# A nanobody against a Pseudomonas short-chain dehydrogenase

The target was a short-chain dehydrogenase from Pseudomonas. Its site consisted mainly of helices and adjoining loops, with nonpolar side chains lying among polar and charged ones.

Target sequence: MSSHISMTHNEHSIPVLLVSSEAPLDVLHSSAASRFLAVTQMMESLASLDISSAKGADVQQLAHAAAMLLRDGCDVMDVLGRQIRLRV

Starting nanobody (VHH) sequence: EVQLVESGGGLVQAGGSLRLSCAASGFTFDDYLSYWYRQAPGKQRVVVASITKDGSTLYSNSVKGRFTISRDNAKNTVYLQMNSLKPEDTAVYYCARHASGGGPFGLHWGQGTQVTVSS

In silico complex, binder last:
Amino acid sequence: MSSHISMTHNEHSIPVLLVSSEAPLDVLHSSAASRFLAVTQMMESLASLDISSAKGADVQQLAHAAAMLLRDGCDVMDVLGRQIRLRV
Amino acid sequence: EVQLVESGGGLVQAGGSLRLSCAASGFTFDDYLSYWYRQAPGKQRVVVASITKDGSTLYSNSVKGRFTISRDNAKNTVYLQMNSLKPEDTAVYYCARHASGGGPFGLHWGQGTQVTVSS
């Protein structure tokens, strides 16, 4: 099987964004975890602020940033899960 | 890597003003959103203000109308202008940003700067 797996957000037929399937398990885990932590911290901070004056475009931009981080994290987690099963 | 250095803290009388600065190096998508947090003695660290790269700002209710967050993209610096200071504003103030470019994506923190407001 390929040593690299394509991530979801490749914009062209040439896969530019790849996950190394042969990376150490702890590196796969930390790469995904850091993305989830970033979104967690972003959401916790915004929940503590007064957003009644926030513009819809700003909210949409923040949602887009969070979605990109979460999609990438999920893609890496999928690779991690597959590699854990293969090493059993 | 993102490195954050705060400055401008100190001792000030109630009703006074201070301006905090946070100089940063290294940037990515996560530079999109920057924050000021504060931590009073024995309390949790809480966010008081945020600013987007485009200059849109949000504030906690406790500081709204008294504090102003701003940024200078050319100097890679975020500021917090604190006016009408109250003793309850006494805390260590931290700047924070999301970072990428080879490091963890979670918040990167500065070292903190002490603000003490005497009555």

All structures and binding outcomes here were predicted by computation, and none was measured. Residues are numbered sequentially along each chain, without an antibody numbering scheme. In each round, a script mutated the best design so far within the binder's recognition loops, CDR1, CDR2 and CDR3.

## CDR3 and the helical face

Round 1 changed phenylalanine 105 to valine, glycine 106 to glutamine and leucine 107 to serine. Phe105 had rested on target Arg35 and Leu69, Gly106 had skimmed a helix, and Leu107 had made a backbone hydrogen bond to target Gln41. The variant ranked far worse and could not be placed reliably on the target. Lost aromatic packing or crowding at the glycine may have contributed, but neither was isolated.

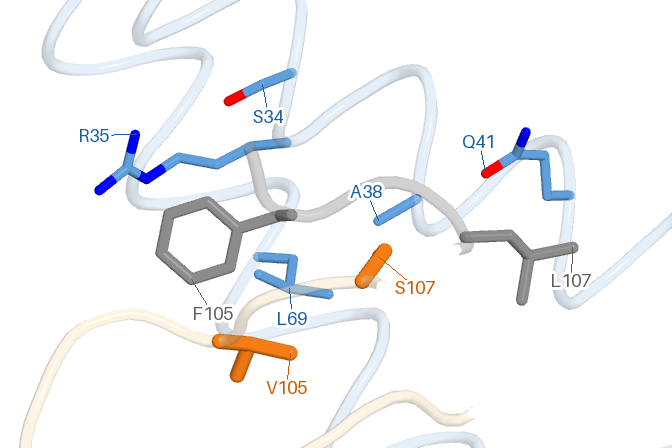
Phenylalanine 105 to valine and leucine 107 to serine, overlaid on the earlier pose, with old side chains gray, new ones orange and target residues, including Arg35, Gln41 and Leu69, blue. Dashes in these pictures mark polar contacts in a single prediction; the discussion ignores those that don't recur across predictions.

Round 2 paired histidine 98 to phenylalanine with proline 104 to tyrosine. His98 had lain against target Ala38, while Pro104 had grazed target Ser34. By the model, this design was less likely to bind. No dependable pose emerged to explain why.

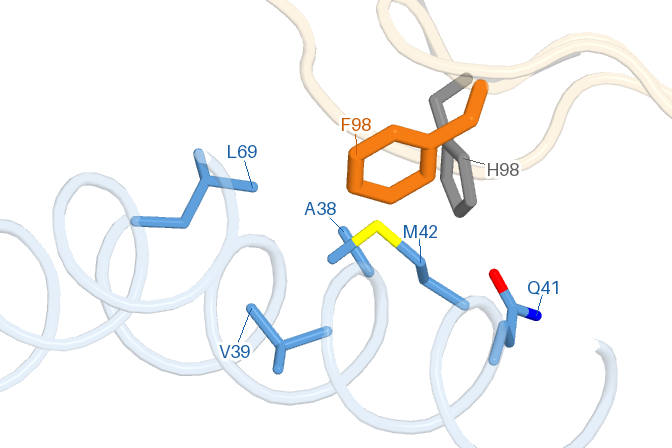
Histidine 98 to phenylalanine near target Ala38, Met42 and Leu69.

Round 3 tested histidine 98 to phenylalanine alone, again replacing the ring beside target Ala38. It ranked far worse, with an uncertain pose. The starting design therefore did not tolerate this mutation by itself, and remained the best design so far.

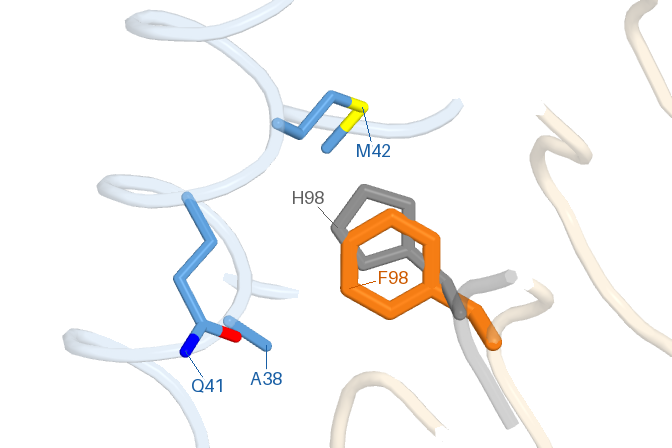
Histidine 98 to phenylalanine beside target Ala38, Gln41 and Met42.

## CDR2 near target Asp58 and Gln61

Round 4 changed aspartate 54 to serine, at a position without a steady target contact. The mutation ranked better and was kept. Ser54 hydrogen-bonded to target Asp58, and binder Tyr32 gained packing against target Ala65. Replacing a negative charge near another carboxylate with a hydroxyl probably turned repulsion into attraction.

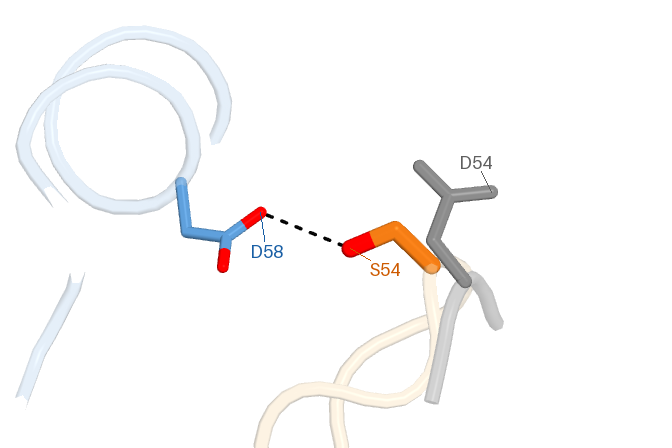
Aspartate 54 to serine beside target Asp58.

Round 5 changed lysine 53 to serine; the lysine had likewise lacked a stable partner. The ranking was essentially unchanged, and lysine stayed. The serine only brushed target Gln61, and new packing between binder His98 and target Met42 brought no evident benefit.

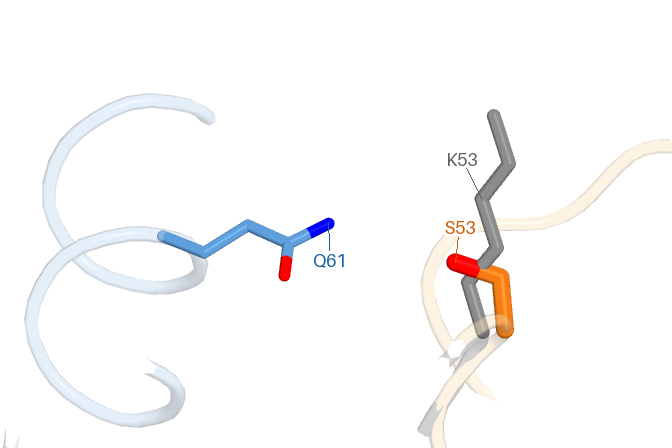
Lysine 53 to serine near target Gln61.

## CDR3, CDR2 and the nonpolar surface

Round 6 combined threonine 57 to alanine, histidine 98 to phenylalanine and glycine 102 to tyrosine. Thr57 had lightly touched target Ser53, His98 had sat against target Ala38, and Gly102 had made no lasting contact. The combination was superior by the score, and all three mutations were carried forward.

Ala57 made a backbone hydrogen bond to target Ser53, Phe98 covered target Ala38, Met42 and Leu69, and Tyr102 reached target Leu17. Binder Tyr32 also met target Gln61, and binder Tyr35 and Thr52 hydrogen-bonded to the target's Met42 backbone and Asp58, respectively, although binder Leu107 lost its hydrogen bond. Phenylalanine plausibly suited this nonpolar patch, but its earlier failures suggested that it needed support from its companion mutations or from Ser54.

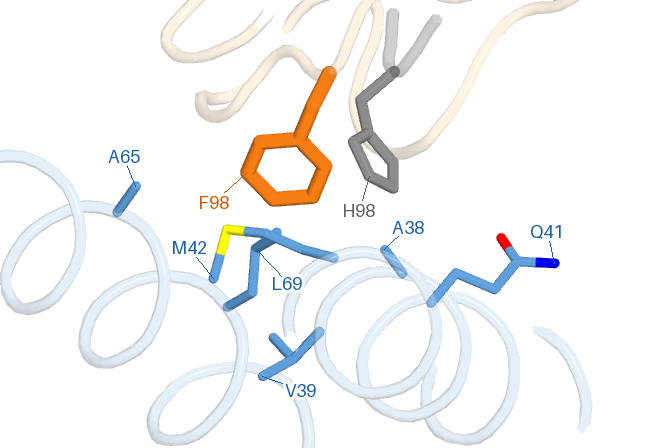
Histidine 98 to phenylalanine among target Ala38, Met42, Ala65 and Leu69.

Round 7 changed phenylalanine 105 to alanine, removing a ring that had spanned target Ser34, Arg35, Ala38 and Leu69. The design ranked worse. Alanine scarcely reached Leu69, binder Tyr35 and Ser100 lost hydrogen bonds to the target backbone, and binder Lys53 lost the packing it had by then acquired against target Gln61. A bulky side chain here probably helped seat the wider interface.

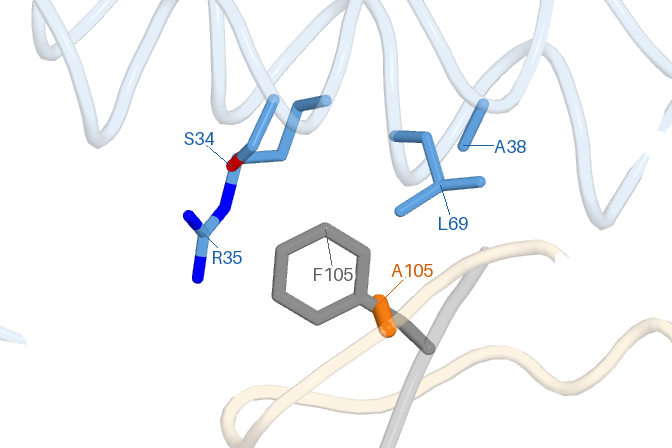
Phenylalanine 105 to alanine near target Ser34, Arg35, Ala38 and Leu69.

Round 8 returned tyrosine 102 to glycine, removing the side chain against target Leu17. The model judged binding far less likely, so tyrosine stayed. Glycine had no steady contact, the hydrogen bonds from binder Tyr35 to target Met42 and binder Ala57 to target Ser53 disappeared, and binder Lys53 lost its packing. In this design, the tyrosine seemed to support distant contacts.

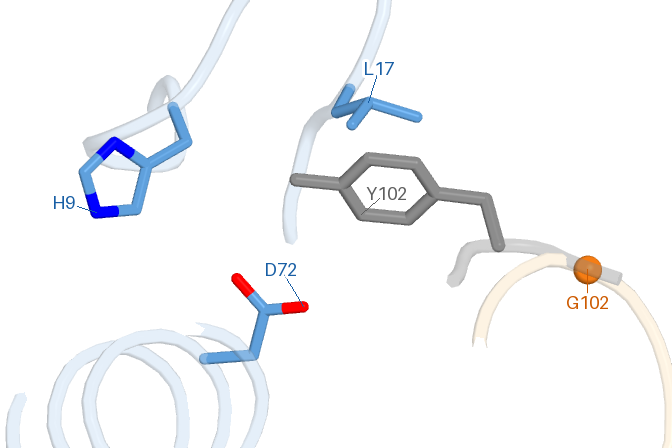
Tyrosine 102 to glycine near target His9, Leu17 and Asp72.

Round 9 changed serine 50 to lysine, where the serine had just reached target Leu49. The variant was far inferior by the score and had no reliable placement. A long, charged side chain probably fitted poorly beside the target's leucines.

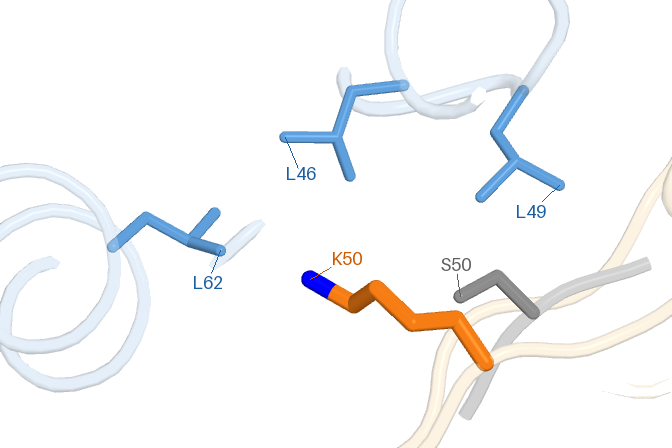
Serine 50 to lysine near target Leu46, Leu49 and Leu62.

## Around the helix bearing target Gln61 and Ala65

Round 10 joined aspartate 31 to glutamate with serine 100 to alanine. Asp31 had no regular partner, whereas Ser100 had touched target Ala65 and Leu69 and hydrogen-bonded to the Ala65 backbone. The pair ranked better and became the best design so far. Glu31 remained unengaged, Ala100 kept the packing without the hydrogen bond, and binder Tyr35 lost its bond to target Met42. Alanine may have better matched its nonpolar neighbors, but neither mutation was tested separately.

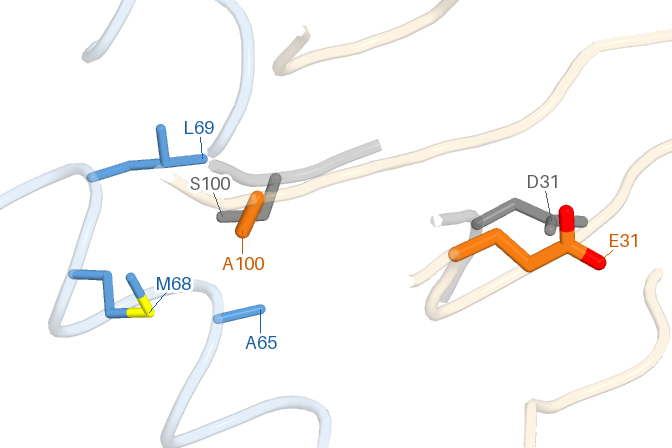
Serine 100 to alanine and aspartate 31 to glutamate, with target Ala65, Met68 and Leu69.

Round 11 revisited lysine 53 to serine, with the lysine now lying against target Gln61. It ranked worse. Serine made only glancing contact there, and binder Ala57 lost its backbone hydrogen bond. Unlike in round 5, the lysine had packing to lose, which may explain the difference.

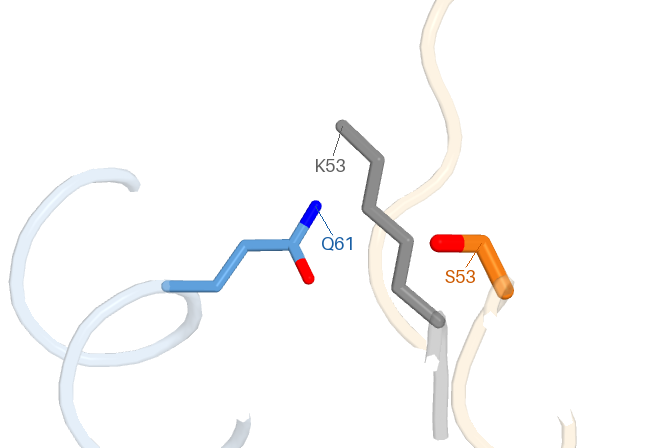
Lysine 53 to serine beside target Gln61.

Round 12 changed tyrosine 32 to proline, lysine 53 to serine and tyrosine 102 to glycine. Tyr32 had contacted target Gln61 and Ala65, Lys53 target Gln61, and Tyr102 target Leu17 and Met68. Predicted binding became far less likely. Proline kept the same partners, serine hydrogen-bonded to Gln61, and glycine made no steady contact. Binder Tyr35 regained its bond to target Met42, while binder Ala57 lost its own to target Ser53. Proline may have strained CDR1, but its contribution was not isolated.

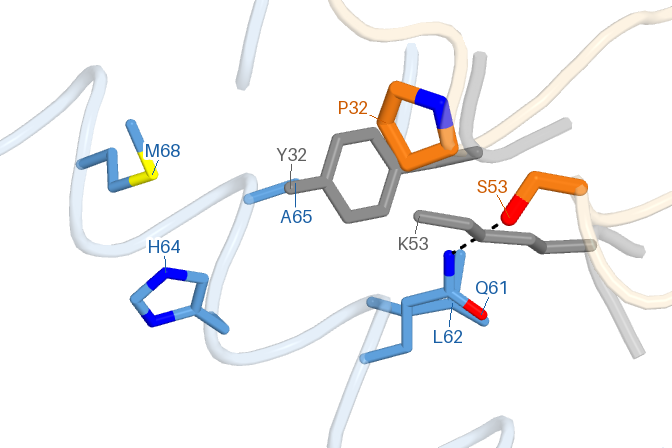
Tyrosine 32 to proline and lysine 53 to serine near target Gln61, Leu62 and Ala65.

Round 13 tested tyrosine 102 to glycine alone, taking the ring away from target Leu17 and Met68. The design ranked about the same and was not adopted. Glycine again lacked a partner, but this time the other contacts survived. The contrast with round 8 suggested that the round 10 mutations had made the tyrosine less necessary.

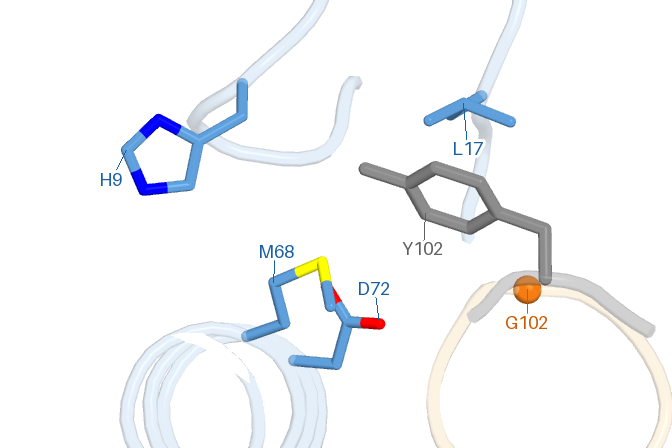
Tyrosine 102 to glycine near target His9, Leu17, Met68 and Asp72.

## Across the helices and the target's Asp50 loop

Round 14 changed tyrosine 59 to arginine, tyrosine 102 to asparagine and phenylalanine 105 to methionine. Tyr59 had bonded backbone to backbone with target Asp50, Tyr102 had touched target Leu17 and Met68, and Phe105 had covered target Ser34, Arg35 and Leu69. The result was comparable by the score and was not kept. Arg59 preserved the backbone bond, which required no particular side chain, and Asn102 only grazed Leu17. Met105 retained the ring's partners, suggesting that nonpolar bulk mattered more than aromaticity.

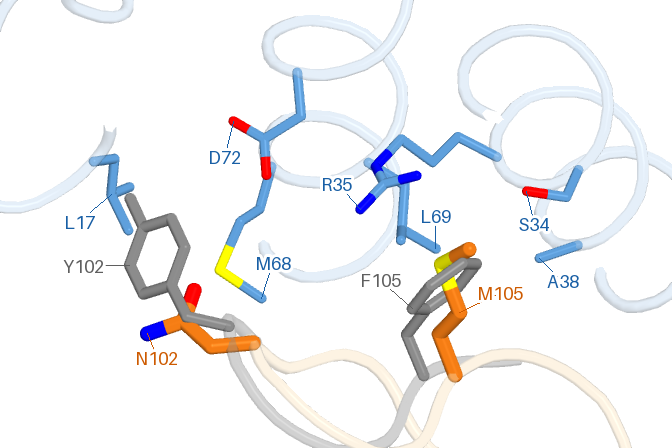
Phenylalanine 105 to methionine and tyrosine 102 to asparagine near target Leu17, Arg35, Met68 and Leu69.

Round 15 paired threonine 52 to arginine with glycine 106 to methionine. Thr52 had packed against and hydrogen-bonded to target Asp58, while Gly106 had brushed target Ala38. The variant ranked far worse, with no trustworthy pose. Although arginine can pair with aspartate, either enlarged side chain may have lacked room.

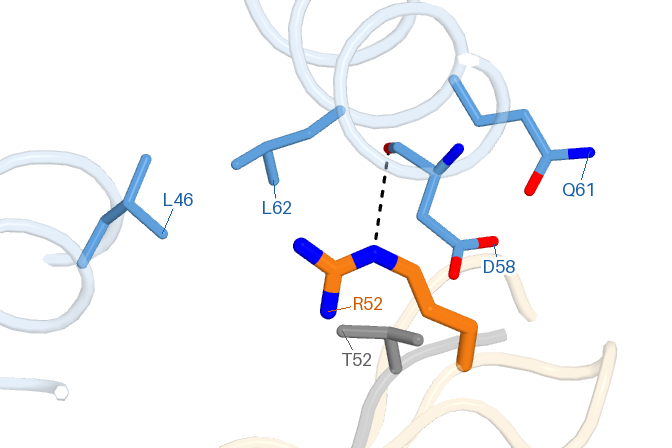
Threonine 52 to arginine near target Leu46, Asp58, Gln61 and Leu62.

Round 16 changed leucine 33 to valine, shortening a side chain nestled against target Met42, Leu46 and Leu62. This design was inferior by the score. Valine reached only Leu62, and binder Thr52 and Ala57 lost their hydrogen bonds. Leucine's extra length probably filled the patch and helped position CDR2.

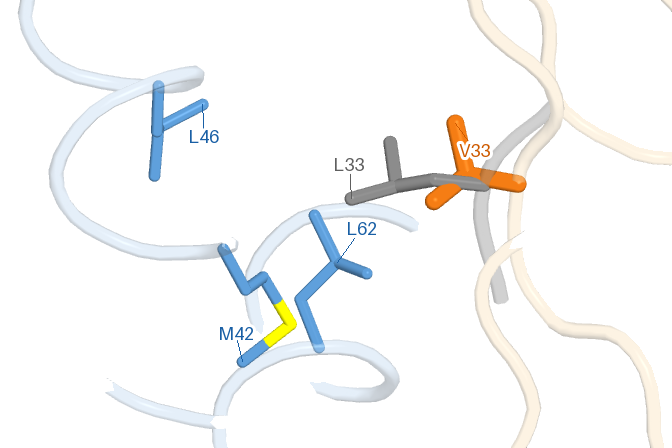
Leucine 33 to valine among target Met42, Leu46 and Leu62.

Round 17 changed leucine 58 to glutamate, where the leucine had rested on target Leu49, Ile51 and Ala54. By the model, the variant was far less likely to bind, and its placement was uncertain. Burying a carboxylate among nonpolar groups, near target Asp50, was probably costly.

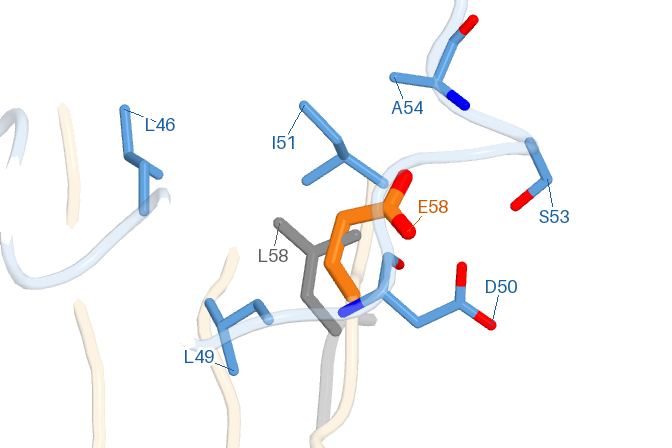
Leucine 58 to glutamate near target Leu49, Asp50, Ile51 and Ala54.

Round 18 combined threonine 52 to glutamate with phenylalanine 98 to isoleucine. Thr52 had engaged target Asp58, and Phe98 had spanned target Ala38, Met42 and Leu69. The pair ranked far worse and yielded no dependable pose. Repulsion from Asp58 and loss of the broad ring were both plausible causes, but could not be separated.

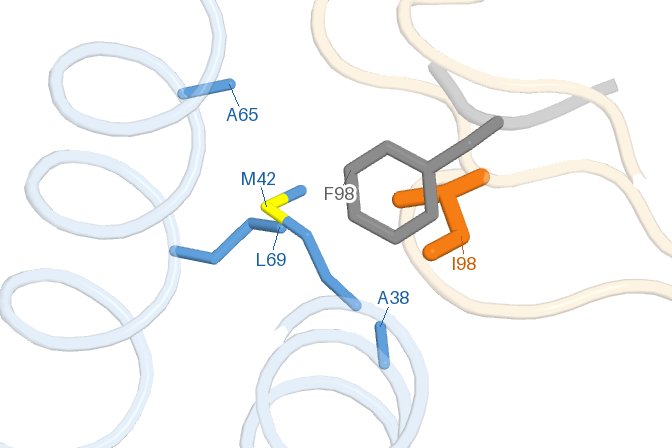
Phenylalanine 98 to isoleucine near target Ala38, Met42, Ala65 and Leu69.

## The whole interface

The overall best design came from round 10. It carried aspartate 31 to glutamate, aspartate 54 to serine, threonine 57 to alanine, histidine 98 to phenylalanine, serine 100 to alanine and glycine 102 to tyrosine. It ranked far better than the start, and its interface was predicted with moderate confidence.

Final sequence: EVQLVESGGGLVQAGGSLRLSCAASGFTFDEYLSYWYRQAPGKQRVVVASITKSGSALYSNSVKGRFTISRDNAKNTVYLQMNSLKPEDTAVYYCARFAAGYGPFGLHWGQGTQVTVSS

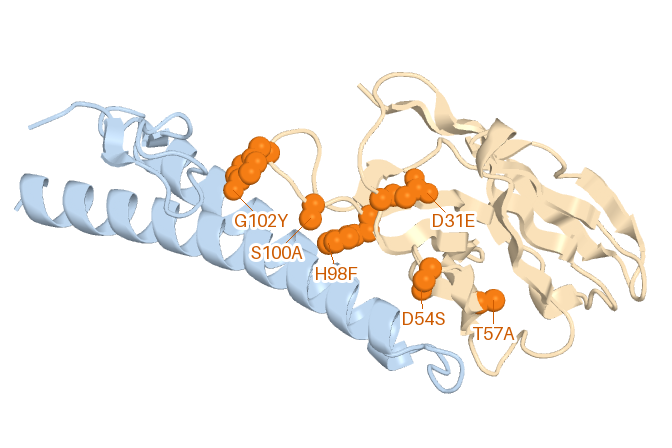
The final complex, with the target pale blue, the binder pale orange and side chains that differ from the start as orange spheres.

The predictions favored a nonpolar binder surface: Leu33 against target Met42, Leu46 and Leu62, Leu58 against the target's Leu49 loop, and phenylalanine or perhaps methionine at position 105. Phe98 and Ala100 extended that surface, although each was favored only in combination, and the value of Tyr102 depended on the surrounding sequence.

Around target Asp58, they favored small hydroxyl side chains, supplied by binder Thr52, Ser54 and Ser56, with binder Lys53 resting on nearby target Gln61. The backbones of binder residues 57 and 59 held target Ser53 and Asp50, respectively, and the binder's unmutated Lys64 formed a salt bridge with Asp50.

The predictions argued against charged side chains at binder positions 50, 54 and 58, and against shortening residues 33 and 105. Less certainly, since those mutations never came alone, they also disfavored large or charged replacements for Thr52 and added bulk at Gly106.